Mutating a nanobody against an LtfC/p132/Gp6 beta-sandwich domain

The target is an LtfC/p132/Gp6 beta-sandwich domain-containing protein, or possibly one domain of it: MASVQNLFDPTVQRALPLSKGGDLRFSVIDDRTDPPTPWPAGTVGIAEIENGEELLVFNGELIEGRLDFVLNNERTDAVPATTTKNKVRWTLRIAFASDPTTEIPVYEGPIYRGPYG

The starting binder is a 126-residue nanobody: EVQLVESGGGLVQPGGSLRLSCAASGRTFSIIVMAWFRQAPGQEREFVAGIVWLSGRTLYADSVRGRFTNSRDNSKNTLYLQMNSLRAEDTAVYYCAANDPNDSGSIRPLSMYAYWGQGTLVTVSS

Predicted structure:
């Protein structure tokens, strides 16, 4: 489970773990409280992968107060792991319906692939 | 449903500039990505520039990078393409496109886009 940042927190550095042939599924929750608070209705989340001249975009689905993401392998299998020569990276941002022009960066980081790709 | 209307095309001399506009109406809240494509006679429709609506992040075709600038005005639901240093090979019908919220993946392929405008003609005469 990933937490959201507020305006006073730095963007969380996090590797995105991709596996060849496998979908990556995860949820973003608002865990600034205990227990976590549901995201407001109309909240939008977007994951982006920058791979050189390619830009991939994945929309989060708001389900029961969570933003659920599916990064399907059909779209991500060609994305290489980040290396010193390969500057591919990803970000995740959210926006609230109450202020949809103000996006909040939540995660950014490298692409990680295990030994089997 | 989303409706897209392009404007701003016309005749211009090489080296000149034009600014294209694409006004979006309907369910514009659900737009995630918008893009410009172009089609010259006898050619396939090709990607020109794309923009992620919320972040403003843009991607350009190599042939236009440094000459064209994609931008948005969220208050008017309008996408702009500023075209500078125009060349004869930029002559084409320019189309505005938007994705469906359920679409995901690379923003370059035509298959990413569910909604299309009718196009606006840009002619660069030598």
């Amino acid at each position: 489970m990933a937490s959201v940042q507020n305006l006073f927190d730095p963007t969380v550095q996090r590797a995105l773990p991709l596996s060849k042939g496998g979908d990556l599924r995860f949820s973003v929750i608002d865990d600034r409280t205990d227990p976590p608070t549901p995201w407001p209705a109309g909240t939008v989340g977007i994951a982006e992968i920058e791979n050189g001249e390619e830009l991939l975009v994945f929309n989060g689905e708001l389900i029961e107060g969570r933003l659920d993401f599916v990064l399907n392998n059909e779209r991500t299998d060609a994305v290489p792991a980040t290396t010193t020569k390969n500057k591919v990276r990803w970000t995740l941002r959210i926006a609230f319906a109450s202020d949809p022009t103000t996006e909040i960066p939540v995660y950014e980081g490298p692409i990680y692939r295990g030994p089997y790709g | 449903e989303v409706q897209l209307v392009e404007s701003g095309g016309g005749l211009v001399q090489p080296g000149g500039s034009l600014r294209l506009s694409c006004a979006a109406s309907g369910r514009t809240f659900s737009i995630i990505v918008m893009a410009w494509f172009r089609q010259a006679p006898g050619q396939e429709r090709e990607f020109v520039a794309g923009i992620v609506w919320l972040s403003g992040r843009t991607l350009y075709a190599d042939s236009v990078r440094g000459r064209f600038t994609n931008s948005r005005d969220n208050s008017k639901n309008t996408l702009y393409l500023q075209m500078n240093s125009l060349r004869a090979e930029d002559t084409a019908v320019y189309y505005c496109a938007a994705n469906d919220p359920n679409d995901s993946g690379s923003i370059r392929p035509l298959s990413m886009y569910a909604y299309w405008g009718q196009g606006t003609l840009v002619t660069v005469s030598s």

Residues are numbered sequentially along each chain, not by an antibody scheme. None of these binders has been made or assayed, and every structure and binding effect is a prediction.

The site lies mainly on the target's beta strands. One stretch, Leu55 to Asn59, follows a loop carrying Glu53 and Glu54. Nearby are the hydrophobic Val44, Ile46 and Ala95, the charged Glu48, Glu50 and Arg93, and Arg75 on a helix. The binder's CDR3 pairs its backbone with the Leu55 strand, CDR2 lies across the neighbouring side chains, and CDR1 touches the target's Val57 and Asn59. Each round mutates the working design, meaning the best binder so far.

Round 1. With p.Arg57Ile in place, predicted binding is far weaker than for the starting design. The binder's Arg57, in CDR2, forms salt bridges with the target's Glu48 and Glu50 and lies against its Leu55. The variant has no reliable pose, but isoleucine plausibly suffers because it offers those carboxylates no polar partner.

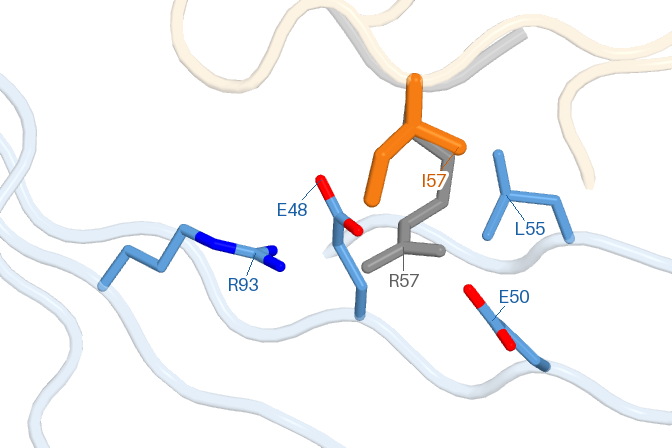
The mutation p.Arg57Ile is laid onto the earlier pose near target Glu48, Glu50, Leu55 and Arg93, with the old side chain gray, the new one orange and target residues blue. Each close-up shows one of several predicted models, with close polar atoms joined by dashes; the text follows the consensus of the predictions, so the two can differ.

Round 2. The mutation p.Val33Asn yields a binder predicted to grip far less firmly than the working design. The binder's Val33, in CDR1, rests against the target's Val57. Asparagine brings an amide to this hydrophobic contact, probably giving up water for little return, though the variant's placement is too uncertain to confirm this.

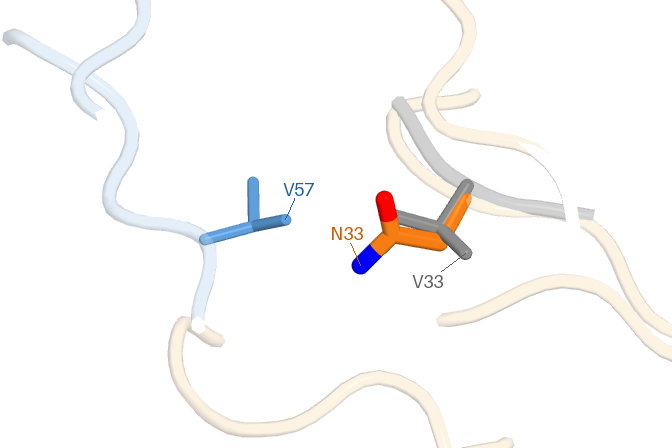
The mutation p.Val33Asn is laid onto the earlier pose beside target Val57.

Round 3. Under p.Val33Glu, the modelled interaction is strongly disfavoured. Again no dependable pose emerges. Glutamate would put a charge against the target's Val57, on a surface that is already acidic, and either feature could be costly.

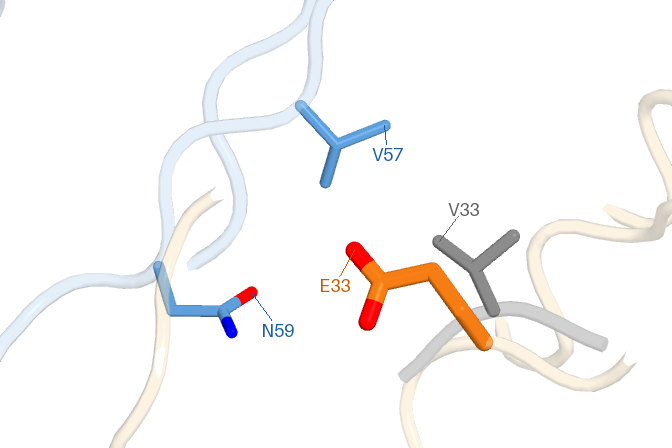
The mutation p.Val33Glu is shown with target Val57 and Asn59.

Round 4. With p.Ser55Ile and p.Gly105Met together, predicted binding is much weaker than for the working design. The binder's Ser55, in CDR2, hydrogen-bonds to the target's Glu48 and touches its Arg93, while Gly105 in CDR3 makes a backbone hydrogen bond with the target's Val57. Isoleucine removes a hydroxyl, and methionine may crowd the paired backbones. The variant cannot be placed reliably, and the two effects cannot be separated.

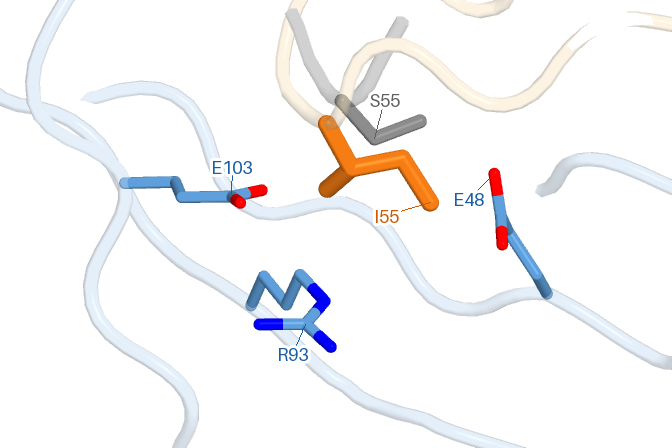
The mutation p.Ser55Ile is shown with target Glu48, Arg93 and Glu103.

Round 5. The mutation p.Ser104Asp yields a binder expected to grip more firmly than the working design. Like serine, aspartate at this CDR3 position sits against the target's Phe58 and makes a backbone hydrogen bond with its Arg75. It also adds a salt bridge to that arginine, the likely source of the gain, and the binder's Val52 picks up contact with the target's Val57. Asp104 is carried forward.

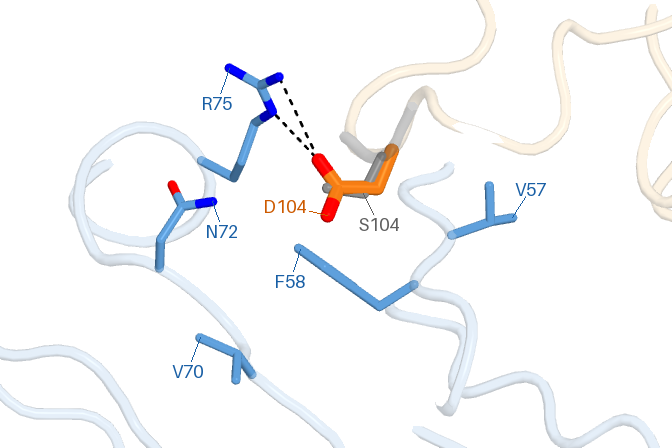
The mutation p.Ser104Asp is shown with target Val57, Phe58, Val70, Asn72 and Arg75.

Round 6. Under p.Ile32Trp, the predicted interaction is disfavoured. In the working design, Ile32 of CDR1 touches the target's Ile46 and Asn59, whereas tryptophan meets its Val44 instead. The binder's Asp104 gains a hydrogen bond to the target's Asn59 backbone but loses its salt bridge, and binder Val52 and Leu54 lose contact with target Leu55 and Ile94, respectively. The large ring seems to unsettle the fit well beyond its own position.

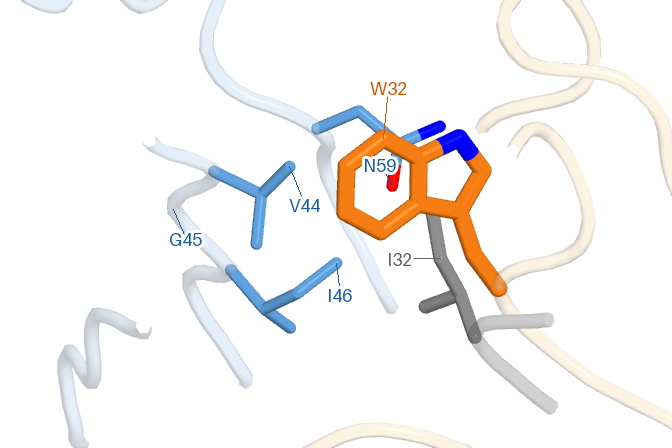
The mutation p.Ile32Trp is shown with target Val44, Gly45, Ile46 and Asn59.

Round 7. With p.Asp104Trp and p.Arg108Glu in place, computed binding is far weaker than for the working design. Trp104 keeps the contact with the target's Phe58 and the backbone hydrogen bond, but cannot form a salt bridge with its Arg75. In the working design, Arg108 of CDR3 bonds to the target's Glu53 backbone and pairs with its Glu54. Glutamate there makes no lasting contact, as one might expect of an acid facing acids. The binder's Ser106 also lets go of Glu54, and its Val52 leaves the target's Val57. Either mutation could be responsible.

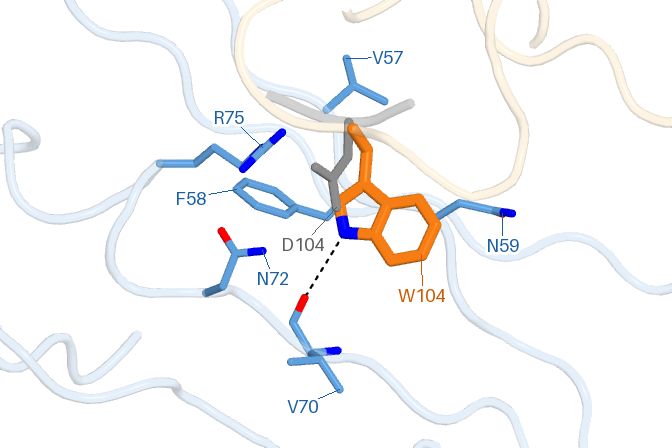
The mutation p.Asp104Trp is shown with target Val57, Phe58, Asn59, Val70, Asn72 and Arg75.

Round 8. The mutation p.Arg57Thr yields a binder predicted to hold the target more firmly than the working design does. By now the binder's Arg57 lacks its original salt bridges, lying against the target's Glu50 and Leu55 and close to the like-charged Arg89. Threonine keeps the Leu55 contact, removes that possible repulsion and hydrogen-bonds to the target's Glu48. The gain comes despite losing the binder's Arg108 salt bridge and its Val52 contact with target Val57. Isoleucine in round 1 is also beta-branched, so the hydroxyl probably matters. Thr57 joins the working design.

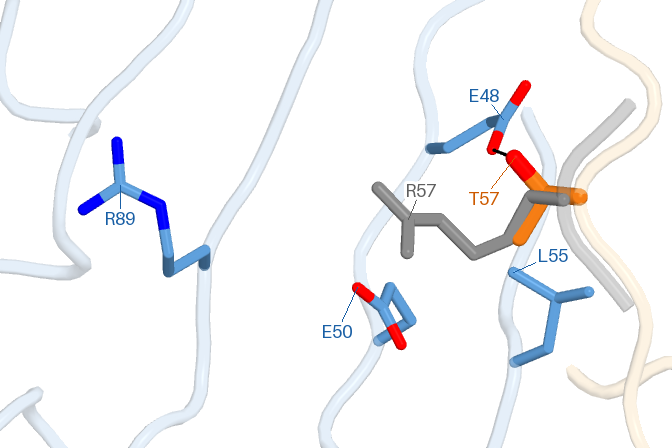
The mutation p.Arg57Thr is shown with target Glu48, Glu50, Leu55 and Arg89.

Round 9. Under p.Leu54Thr combined with p.Pro101Val, the modelled interaction is heavily disfavoured. The binder's Leu54, in CDR2, nestles among the target's Ile46, Arg93, Ile94, Ala95 and Glu103, while Pro101 in CDR3 only grazes the target's Asn59. A shorter, polar threonine may fill leucine's place poorly, but valine could also alter the CDR3 loop. No trustworthy pose is available to decide.

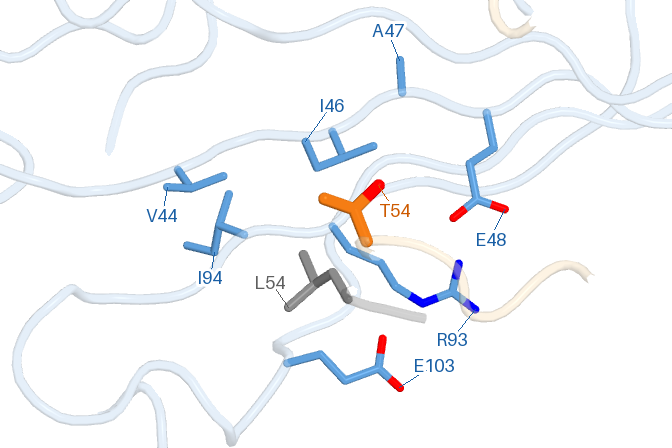
The mutation p.Leu54Thr is laid onto the earlier pose near target Val44, Ile46, Glu48, Arg93 and Ile94.

Round 10. With p.Leu54Val and p.Ile107Pro in place, expected binding is far weaker than for the working design. Valine is hydrophobic but has less reach than leucine. The binder's Ile107, in CDR3, lies on the target's Leu55 and Val57 and makes a backbone hydrogen bond with Leu55. Proline has no backbone NH and suits strand pairing poorly. Both mutations are suspect, and the variant's pose is unresolved.

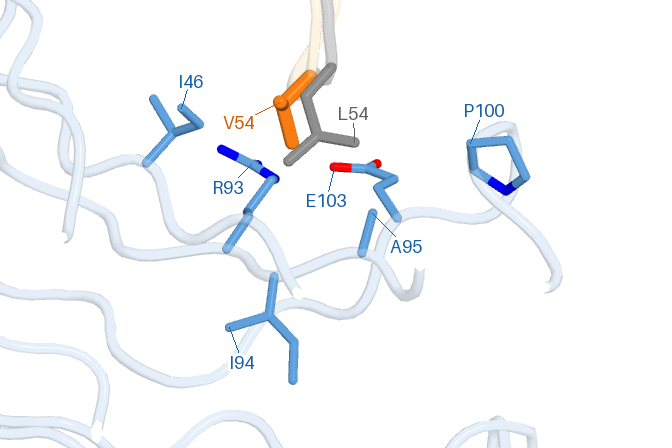
The mutation p.Leu54Val is laid onto the earlier pose near target Ile46, Arg93, Ile94, Ala95, Pro100 and Glu103.

Round 11. The mutation p.Val52Ile yields a binder predicted to grip much less firmly than the working design. Val52 in CDR2 fits against the target's Glu48 and Leu55. Isoleucine meets Glu50 and Leu55 instead, and the whole binder shifts. Its Phe29 now reaches the target's Ile46, Arg93 and Ala95, but its Ile32 and Leu54 leave Ile46 and its Val33 leaves the target's Val57. Apparently there is no room here for even one more carbon.

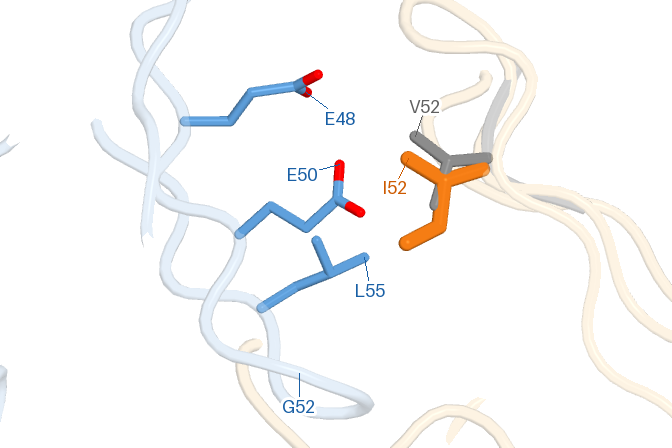
The mutation p.Val52Ile is shown with target Glu48, Glu50, Gly52 and Leu55, the old binder laid onto the new pose.

Round 12. Under p.Val33Thr, the computed interaction is strongly disfavoured, with no convincing pose. Threonine has nearly valine's shape, with a hydroxyl in place of a methyl. Taken with rounds 2 and 3, this suggests that polarity itself is unwelcome against the target's Val57.

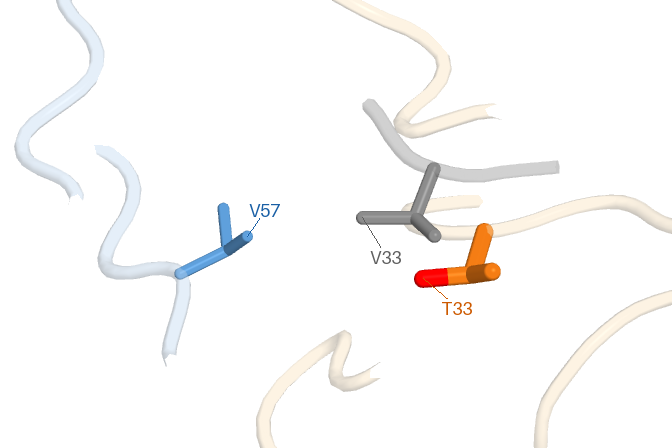
The mutation p.Val33Thr is shown with target Val57.

Round 13. With p.Leu59Tyr and p.Ile107Met together, predicted binding is much weaker than for the working design. The binder's Leu59, in CDR2, lies along the target's Glu53, Glu54 and Leu55, and its Ile107 covers Leu55 too. Tyrosine is bulkier and methionine more flexible, so either might spoil this shared packing. The variant's position remains uncertain.

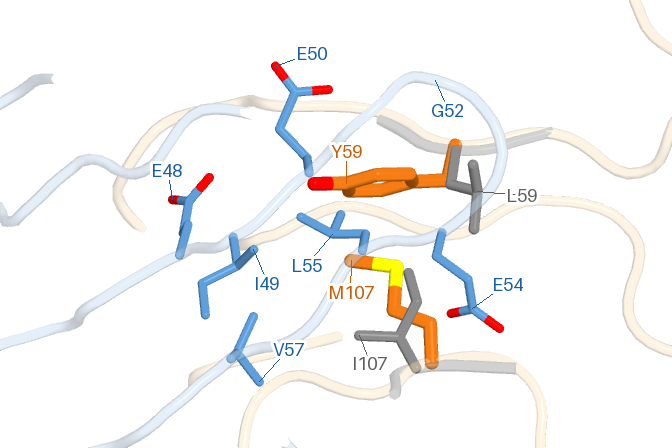
The mutations p.Leu59Tyr and p.Ile107Met are laid onto the earlier pose near target Glu48, Glu50, Gly52, Glu54, Leu55 and Val57.

Round 14. The pair p.Pro101Gly and p.Asp104Ser yields a binder expected to grip more firmly than the working design. Glycine, like proline, only brushes the target's Asn59. Serine gives up the salt bridge with the target's Arg75 but keeps the backbone hydrogen bond and the contact with its Phe58. The binder's Asp103 now pairs with Arg75 instead, and its Arg108 regains the target's Glu54. A more flexible CDR3 may allow this arrangement, though neither mutation is tested alone in this background. Both are carried forward.

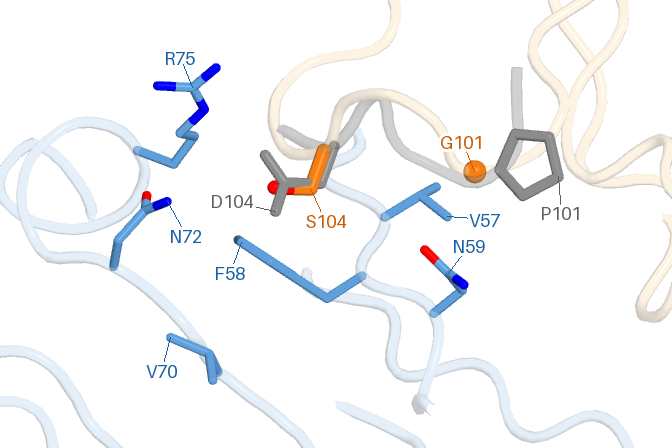
The mutations p.Asp104Ser and p.Pro101Gly are shown with target Val57, Phe58, Asn59, Val70, Asn72 and Arg75.

Round 15. Under p.Ser55Pro, the predicted interaction is heavily disfavoured. Proline touches the target's Arg93 and Glu103 but cannot make serine's hydrogen bond to its Glu48, and the binder's Asp103 loses its salt bridge. The missing hydroxyl, a feature shared with round 4, is a likely cause, although proline also constrains the backbone.

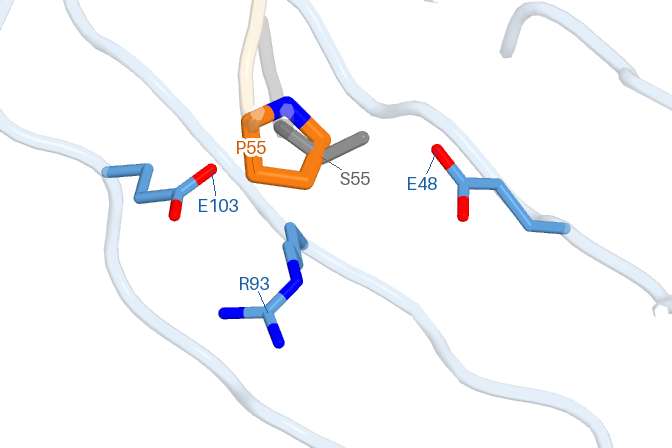
The mutation p.Ser55Pro is shown with target Glu48, Arg93 and Glu103.

Round 16. With p.Leu59Tyr alone, modelled binding is far weaker than for the working design. The binder adopts a different pose, in which tyrosine hydrogen-bonds to the target's Gly52 backbone and touches its Glu53, abandoning leucine's contacts with target Glu54 and Leu55. The ring seems too large for the original fit. It may account for round 13, leaving the effect of Met107 unknown.

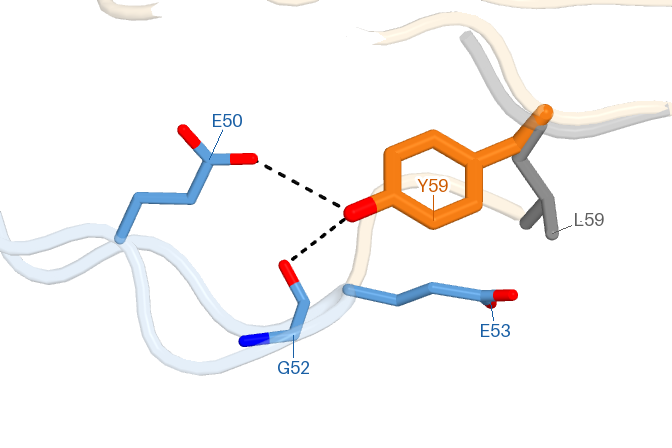
The mutation p.Leu59Tyr is shown with target Glu50, Gly52 and Glu53, the old binder laid onto the new pose.

Round 17. The mutation p.Ser106Gly yields a binder predicted to grip far less firmly than the working design. Ser106 in CDR3 hydrogen-bonds to the target's Glu54, whereas glycine only skims its Leu55 and Leu56. The binder's Gly101 gains a backbone hydrogen bond with the target's Asn59, but its Asp103 loses the target's Arg75. Removing the hydroxyl probably loosens the segment that pairs with the target strand.

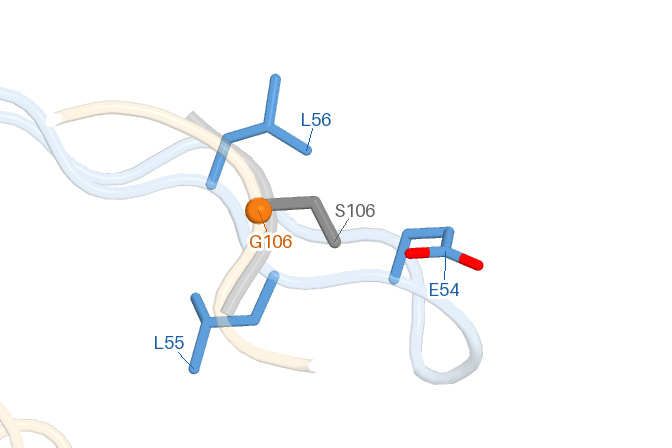
The mutation p.Ser106Gly is shown with target Glu54, Leu55 and Leu56.

The best design is that of round 14, with a confidently modelled interface and far better predicted binding than the start. Since position 104 has returned to serine, it differs only by p.Arg57Thr and p.Pro101Gly: EVQLVESGGGLVQPGGSLRLSCAASGRTFSIIVMAWFRQAPGQEREFVAGIVWLSGTTLYADSVRGRFTNSRDNSKNTLYLQMNSLRAEDTAVYYCAANDGNDSGSIRPLSMYAYWGQGTLVTVSS

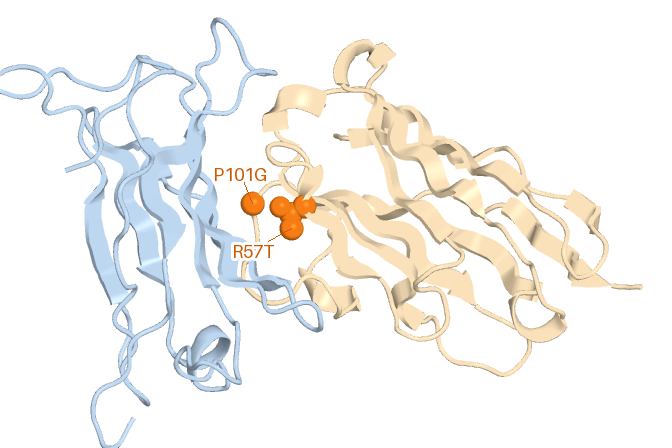
The whole final complex is shown with the target pale blue, the binder pale orange and the side chains that differ from the start as orange spheres.

The predictions favour a binder whose Gly105 and Ile107 pair backbones with the target's Val57 and Leu55, surrounded by closely fitted aliphatic side chains. Binder Val33 covers target Val57, binder Val52 and Leu59 cover target Leu55, and binder Ile32 meets target Ile46. Binder Leu54 lies by target Ala95, though it, Gly105 and Ile107 are only ever mutated alongside other positions.

For the target's acids, the predictions favour small hydroxyl side chains: binder Ser55 and Thr57 for Glu48, and binder Ser106 for Glu54, which also pairs with binder Arg108. The target's Arg75 is best met by an aspartate in CDR3, at 104 or, with Gly101 and Ser104, at 103. They argue against polar residues at binder position 33, added bulk at 32, 52 or 59, isoleucine at 57, and loss of the hydroxyl at 55 or 106.